A glutamate sits on a helix in the middle of this binding site, with nonpolar side chains and several arginines nearby. It belongs to our target, a DUF98 domain-containing protein from a Planctomycetaceae bacterium.

The target sequence: MPNILSSLVGHFFSSLDQLGSFKAIEVTELPEAYQSLLAHDDHMTVTVEAWHNSLVDVRVLDEKYQGSMYTRKIVLKLQRDNHPVQFGIMRVDLKDLPEIVKLEIQSQALPLGRIMIRHHLMRTVELCQLWKINPSPELRLYLQYEKEGAIYGRTARILVADKPAVELLEIVTA

We start from this 65-residue minibinder: MTPEEFVEVAEENGAELDEEKKQEILEKAKNASPEQREQMDYAYDWFKIFGVNMGLLDYLLEQMD

Structure prediction before any mutation:
Amino acid sequence: MPNILSSLVGHFFSSLDQLGSFKAIEVTELPEAYQSLLAHDDHMTVTVEAWHNSLVDVRVLDEKYQGSMYTRKIVLKLQRDNHPVQFGIMRVDLKDLPEIVKLEIQSQALPLGRIMIRHHLMRTVELCQLWKINPSPELRLYLQYEKEGAIYGRTARILVADKPAVELLEIVTA
Amino acid sequence: MTPEEFVEVAEENGAELDEEKKQEILEKAKNASPEQREQMDYAYDWFKIFGVNMGLLDYLLEQMD
Repeated sequence: MPNILSSLVGHFFSSLDQLGSFKAIEVTELPEAYQSLLAHDDHMTVTVEAWHNSLVDVRVLDEKYQGSMYTRKIVLKLQRDNHPVQFGIMRVDLKDLPEIVKLEIQSQALPLGRIMIRHHLMRTVELCQLWKINPSPELRLYLQYEKEGAIYGRTARILVADKPAVELLEIVTA
Repeated sequence: MTPEEFVEVAEENGAELDEEKKQEILEKAKNASPEQREQMDYAYDWFKIFGVNMGLLDYLLEQMD
């Protein structure tokens, strides 16, 4: 099987280089702020909201369907000031989700983590890999990242009833 | 959830609320618009699962002025 990073990125980009250069790293290689944001088994929506003291809104940049498989790339923006704080790619088999959850995802109105929390889904977040990223110009634009230096992300899965249901790439700025 | 339930969950999950803060929460939750109510319902679940974040609580109350 291709790795989760290459598979997710391939839905929207012809190569990983379009987002930047990615290096697999361990938690001890993360700066302290990014350890707090990424090195955990919680939903990123909640973590980002706690870190920035603001609820977030989702903006869907693109989406695709292949049968029941749904993939989208998004930005999460702080409600406080509309500043983007996370770029993400999600892949899910919609047939594995309760109908109300499916409809809410497709509405593009709410971040995935908020939907999962509001519907009290039995799920586990599994951290797969941490990434150090030298962002491309395109990724910098999505995140309005004007500082020099690397940013960081993770690949993760959400398991619903112990079945892998959602695959995620989540790239954040601190 | 009710305004009283929101205060109860916040205190059970780590909030340190003086009486003035409690009354602010009760009044704002009682008068919340449908959109504000939805955000409070989400925060209720958020705090119940992950514990209170006081910065997020203060943000929520600011949006309800």

That glutamate is target E49, and it accepts hydrogen bonds from Y42 and W46 on the binder's helix 3. Helix 4 lies against a target loop carrying S54 and L55. Every structure and outcome here comes from prediction rather than measurement, so real binding may differ. Each variant is compared with the parent sequence, the best design so far.

## Position 39

We begin on helix 3 with Q39->N, which is predicted to stabilize the complex greatly. The shorter amide still rests on target L55, but its hydrogen bond moves from target Q79 to R114. Binder E38 and D41 also gain salt bridges to target R114 and R118, so the benefit may be spread along the helix. N39 carries forward.

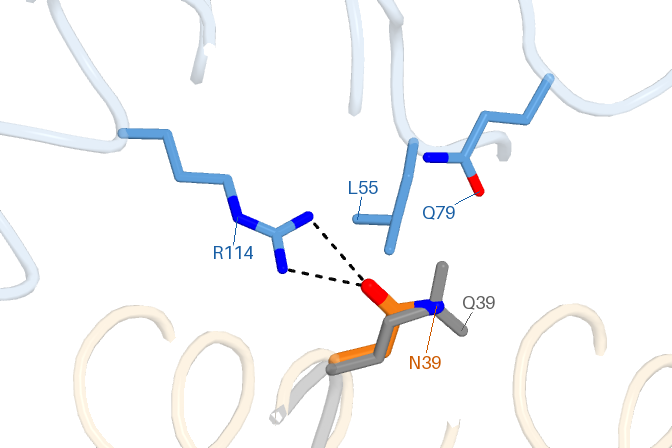
Q39->N beside target L55, Q79 and R114, with the old side chain gray, the new one orange and target residues blue. Each close-up shows one of several predicted models, with close polar atoms joined by dashes; the text goes by what most predictions agree on, which may be fewer bonds.

## Position 59

On helix 4, Y59->F is predicted to stabilize the complex further. Either ring lies against target N53, S54, L55 and R80. The hydroxyl has no steady partner in the parent sequence, so removing it plausibly spares the cost of shedding its water. We keep F59, although binder D41 loses its salt bridge.

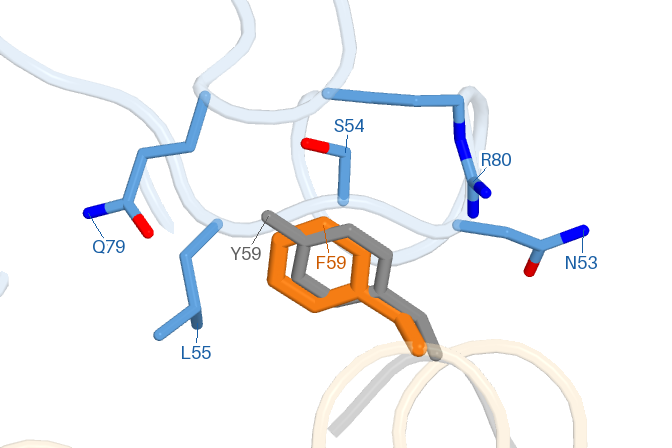
Y59->F with target N53, S54, L55, Q79 and R80.

## Position 56

The prediction for L56->M, also on helix 4, is a destabilized complex. Methionine keeps leucine's contacts with target S54 and L55 and reaches target E49, while binder W46 loses its hydrogen bond to that glutamate. The longer chain may disturb the pairing. Leucine stays.

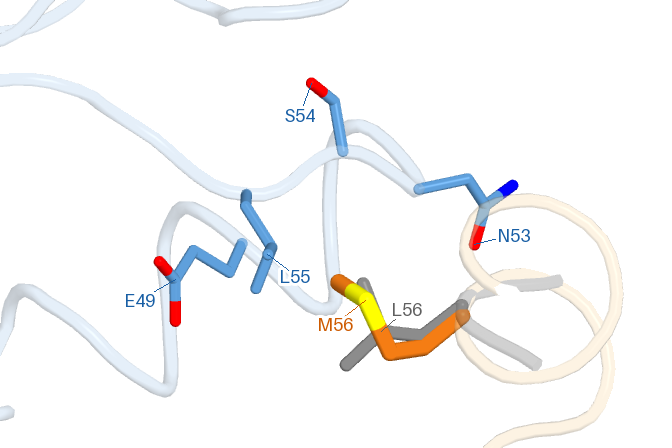
L56->M with target E49, N53, S54 and L55.

## Position 38

Shortening an acid on helix 3, E38->D, leaves predicted stability about the same. Aspartate pairs with target R114 and R118 just as glutamate does, presumably because arginines are flexible. Elsewhere, binder N39 gains a hydrogen bond to target Q79 and binder D45 loses its salt bridge. We retain E38.

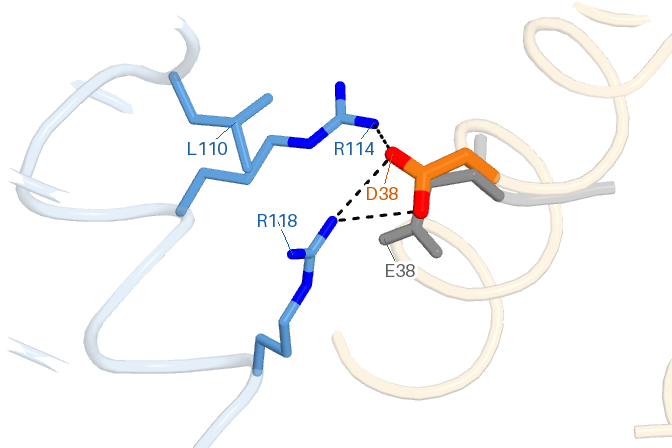
E38->D with target L110, R114 and R118.

## Positions 42, 50, 59 and 62

Together, Y42->W, F50->M, F59->V and E62->P are predicted to destabilize the complex severely. No reliable arrangement emerges, so we can only consider what is replaced. Binder Y42 bonds to target E49 and nestles among target L55, R114, I117 and R118. The two phenylalanines supply packing, and binder E62 pairs with target R80. Proline may also distort helix 4, but no single swap can be blamed.

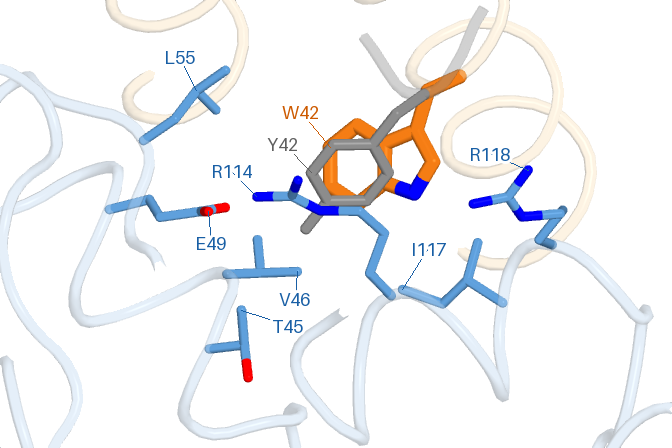
Y42->W with target T45, V46, E49, L55, R114, I117 and R118.

## Position 35

With E35->Y on helix 3, predicted stability hardly moves. The glutamate has no lasting target contact, whereas tyrosine touches and hydrogen-bonds to target D57 and Q79. However, binder E38 loses its salt bridge to target R114, and W46 its bond to target E49. Gains and losses may cancel, and the parent sequence stands.

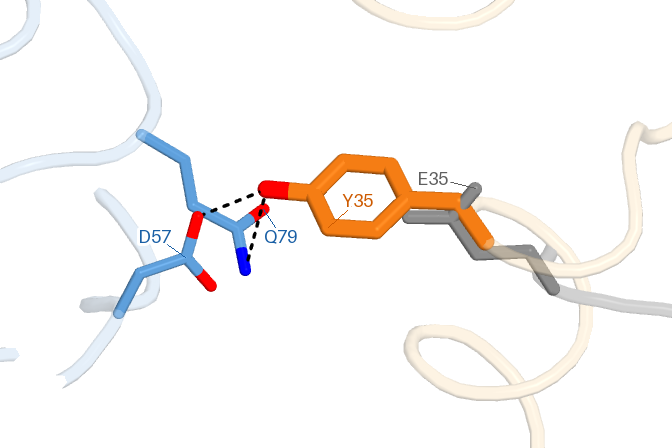
E35->Y with target D57 and Q79.

## Position 49

Further along helix 3, I49->V is predicted to destabilize the complex. Isoleucine only grazes target I117, and valine, a carbon shorter, makes no steady contact. Even this marginal nonpolar contact may be worth having.

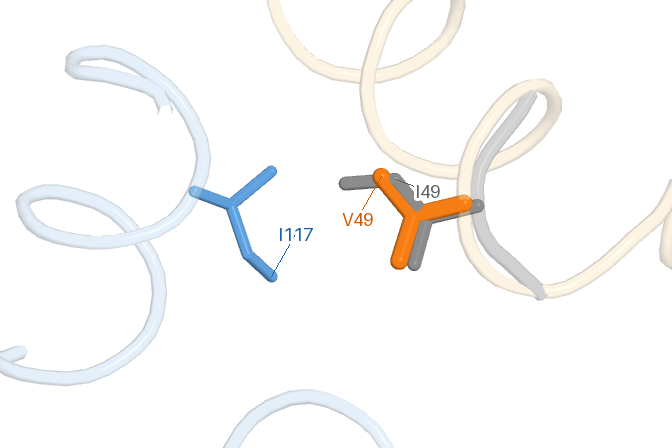
I49->V with target I117.

## Position 46

A less stable complex is predicted for W46->Y, on the same helix. Tryptophan covers target V46 and A50 and donates a hydrogen bond to target E49. Tyrosine retains only V46, bonding to its backbone. The larger indole seems better shaped to cover this patch while reaching the acid, so it stays.

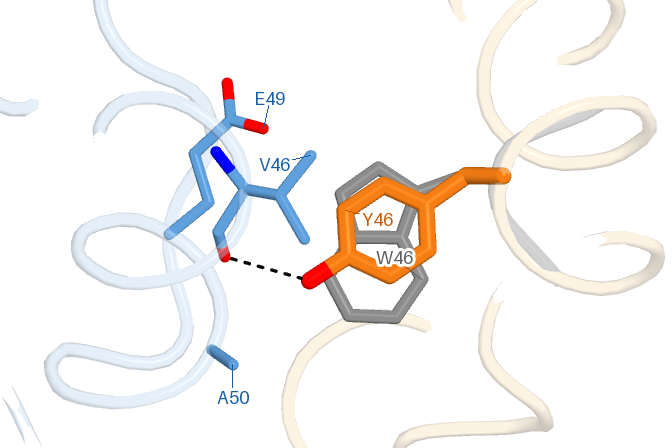
W46->Y with target V46, E49 and A50.

## Positions 35, 40, 49 and 50

This variant combines E35->Y, M40->L, I49->L and F50->Y on helix 3, and is predicted to stabilize the complex. Binder Y35 again engages target D57 and Q79, and binder L49 now sits properly against target I117. Binder Y50 keeps the contact with target V46, gives up I117 and hydrogen-bonds to target D42. Neither residue at position 40 holds a target contact. Binder N39 and Q63 also gain bonds to target Q79.

Y35 alone made little difference, and we cannot divide the credit among the swaps. All four enter the parent sequence.

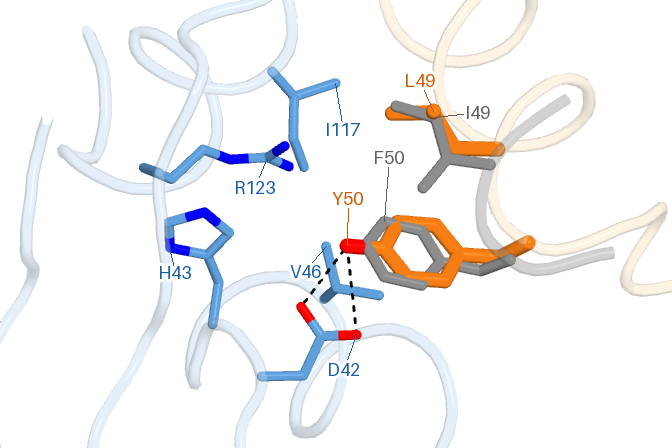
F50->Y and I49->L with target D42, H43, V46, I117 and R123.

## Position 60

Back on helix 4, L60->V is predicted to destabilize the complex. Both side chains merely brush target L55, so the contacts do not explain it. Valine's poorer fit to helical backbones is one possibility.

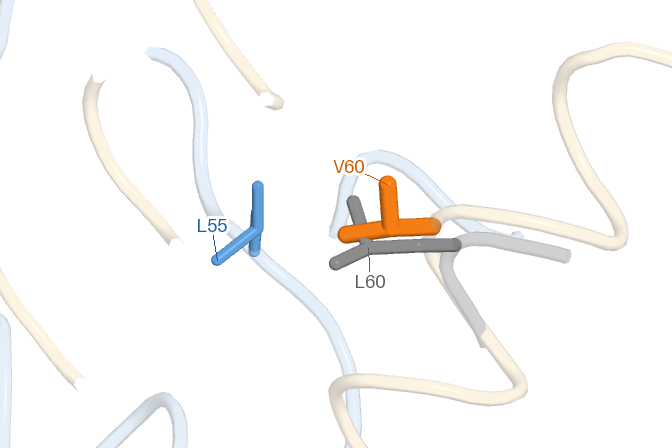
L60->V with target L55.

## Positions 41, 55, 56 and 59

Combining D41->N, G55->K, L56->F and F59->V brings a large predicted destabilization. Binder V59 keeps only target R80, losing the ring's contacts with target S54, L55 and Q79. Binder F56 trades target E49 for L55, K55 leans on target N53, and N41 loses a faint contact with target R118. The salt bridge from binder E62 also goes. Lost packing at 59 is a plausible cause, though it is not isolated.

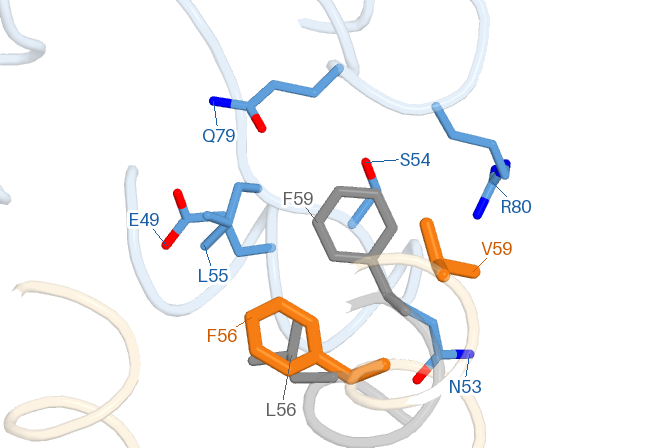
L56->F and F59->V with target E49, N53, S54, L55, Q79 and R80.

## Position 55

By itself, G55->S on helix 4 is predicted to destabilize the complex. Glycine only skims target N53, while serine presses against it. The added contact brings no benefit, perhaps because the helix approaches this loop too closely for a side chain. Glycine remains.

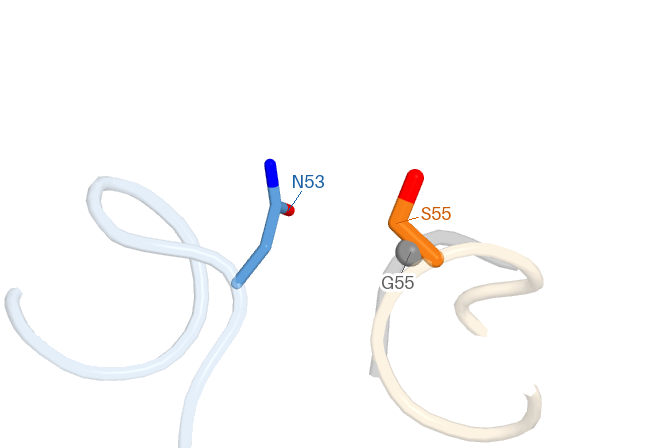
G55->S with target N53.

## Position 38 again

Removing a charge with E38->Q has little predicted effect. The salt bridge to target R118 disappears, and glutamine just brushes target L110. That ion pair apparently contributes little, as is common near solvent. We leave E38 in place.

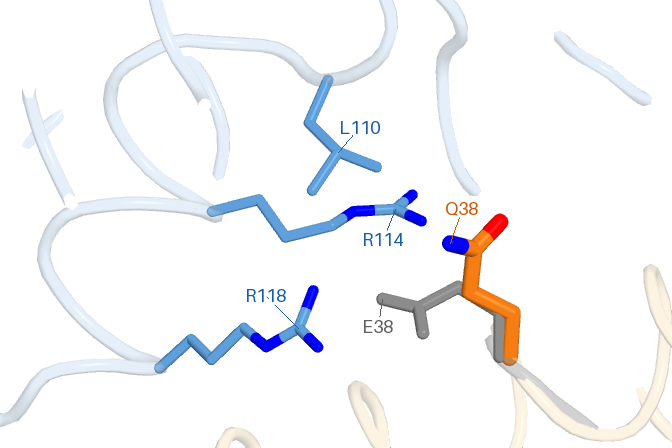
E38->Q with target L110, R114 and R118.

## Positions 42, 50, 56 and 59

Predicted stability falls sharply with Y42->H, Y50->M, L56->Y and F59->W, and the binder's placement becomes uncertain. Histidine may not reach target E49, and methionine cannot replace the hydroxyl that bonds to target D42. The bigger rings on helix 4 may crowd the loop around target S54. Any of these could contribute.

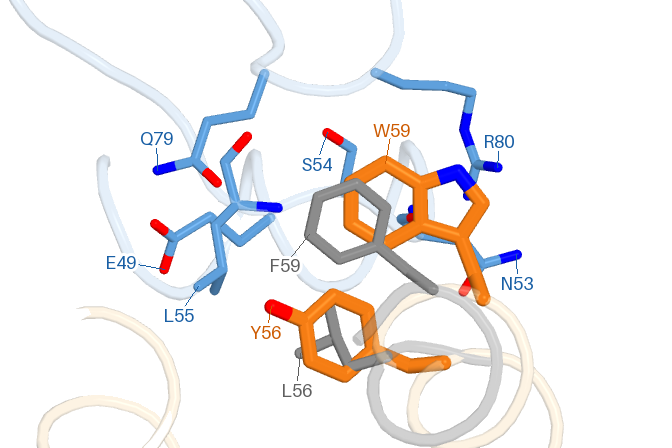
F59->W and L56->Y laid onto the earlier design's pose, with target E49, N53, S54, L55, Q79 and R80.

## Positions 35, 39, 42 and 63

Next come Y35->K, N39->M, Y42->F and Q63->E, predicted to destabilize the complex strongly. There is no trustworthy structure to inspect. In the parent sequence, binder Y35, N39 and Q63 all hydrogen-bond to target Q79, and Y42 to target E49. This variant alters that whole network, so it cannot tell us what the Y42 hydroxyl alone is worth.

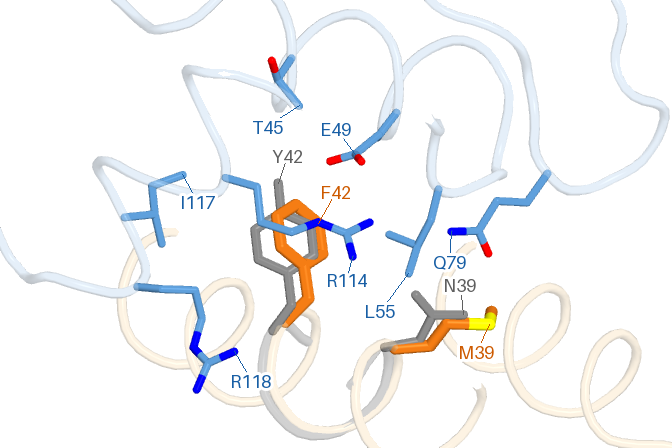
Y42->F and N39->M laid onto the earlier design's pose, with target T45, E49, L55, Q79, R114, I117 and R118.

## Positions 39, 41, 55 and 59

For N39->K, D41->E, G55->A and F59->Y, the prediction is a heavily destabilized complex, without a dependable binding mode. Lysine would put a positive charge where asparagine bonds to target R114. Alanine adds bulk near target N53, and tyrosine restores a hydroxyl that fared worse earlier. Their effects cannot be separated.

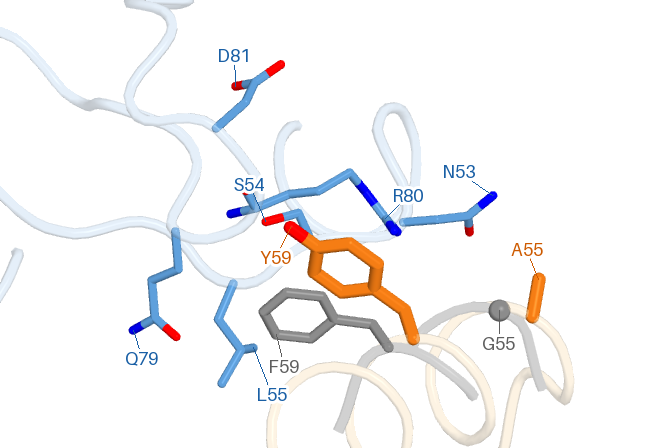
F59->Y and G55->A laid onto the earlier design's pose, with target N53, S54, L55, Q79, R80 and D81.

## Position 41

Taken alone, D41->E on helix 3 leaves predicted stability essentially unchanged. Aspartate hardly meets target R118, and glutamate finds no steady partner. This suggests that the preceding variant's trouble lies mainly in its other swaps. D41 stays.

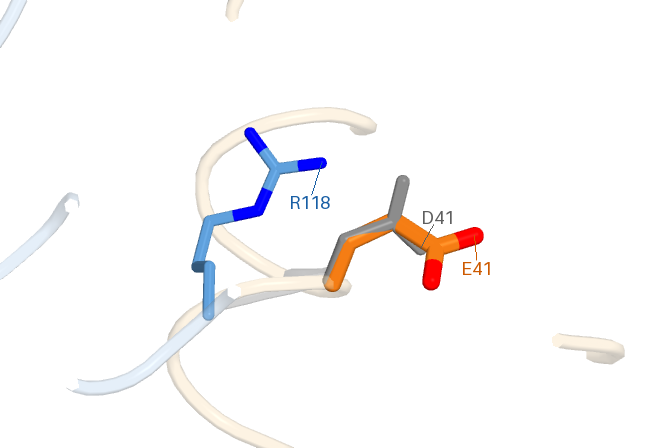
D41->E with target R118.

## Position 39 again

The single swap N39->F is predicted to destabilize the complex drastically, leaving no convincing placement. Asparagine fits against target L55 while hydrogen-bonding to Q79 and R114. A phenyl ring cannot make those bonds and is probably too big for the space, consistent with asparagine's advantage over glutamine.

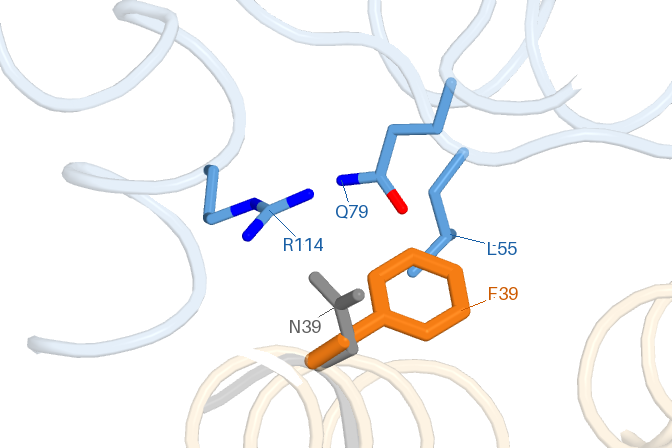
N39->F laid onto the earlier design's pose, with target L55, Q79 and R114.

## Positions 35, 39, 42 and 56

A steep loss of predicted stability follows Y35->P, N39->I, Y42->E and L56->H, and the binder has no well-defined position. Proline and isoleucine give up side-chain bonds to target Q79, glutamate would replace a ring with a like charge near target E49, and histidine makes a leucine contact more polar. All are possible causes, and none is adopted.

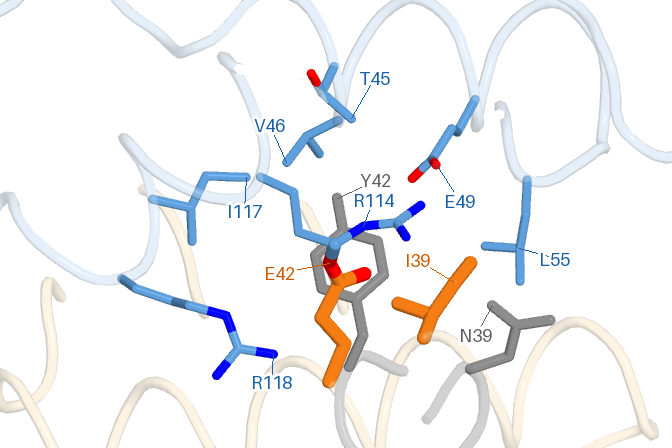
Y42->E and N39->I with target T45, V46, E49, L55, R114, I117 and R118.

## What this target wants

The best design overall carries Q39->N, Y59->F, E35->Y, M40->L, I49->L and F50->Y. It is predicted to form a far more stable complex than the starting design, with a confidently modelled interface.

Its sequence: MTPEEFVEVAEENGAELDEEKKQEILEKAKNASPYQRENLDYAYDWFKLYGVNMGLLDFLLEQMD

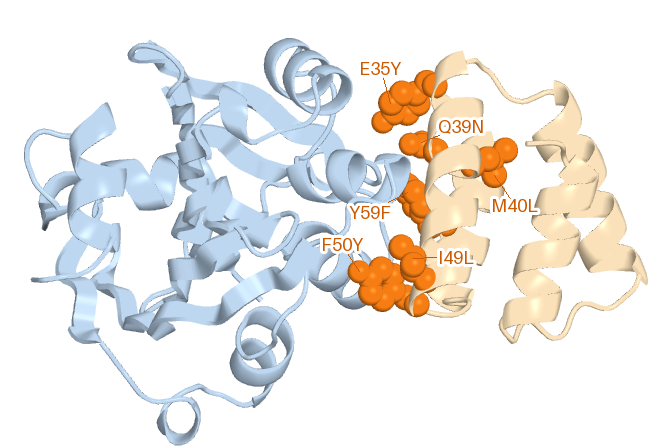
The whole final complex, with the target pale blue, the binder pale orange and side chains that differ from the start as orange spheres.

On helix 3, the predictions favor a short amide at 39, bonding to target Q79 and R114, and aromatic hydrogen-bond donors, Y42 and W46, around target E49. Every variant replacing Y42 fares far worse, though always alongside other swaps. Binder Y35, L49 and Y50 are favored as part of a group, extending the interface to target D57, I117 and D42.

On helix 4, the predictions favor phenylalanine at 59 and leucine at 56 against the loop around target S54, with glycine at 55 and leucine at 60. Binder D45 and E62 meet target arginines, while positions 38 and 41 tolerate conservative swaps.

The predictions argue against bulk at 39, a side chain at 55, methionine at 56 and smaller residues at 46, 49 or 60. An added contact does not by itself improve predicted stability, so check what each swap costs its neighbours.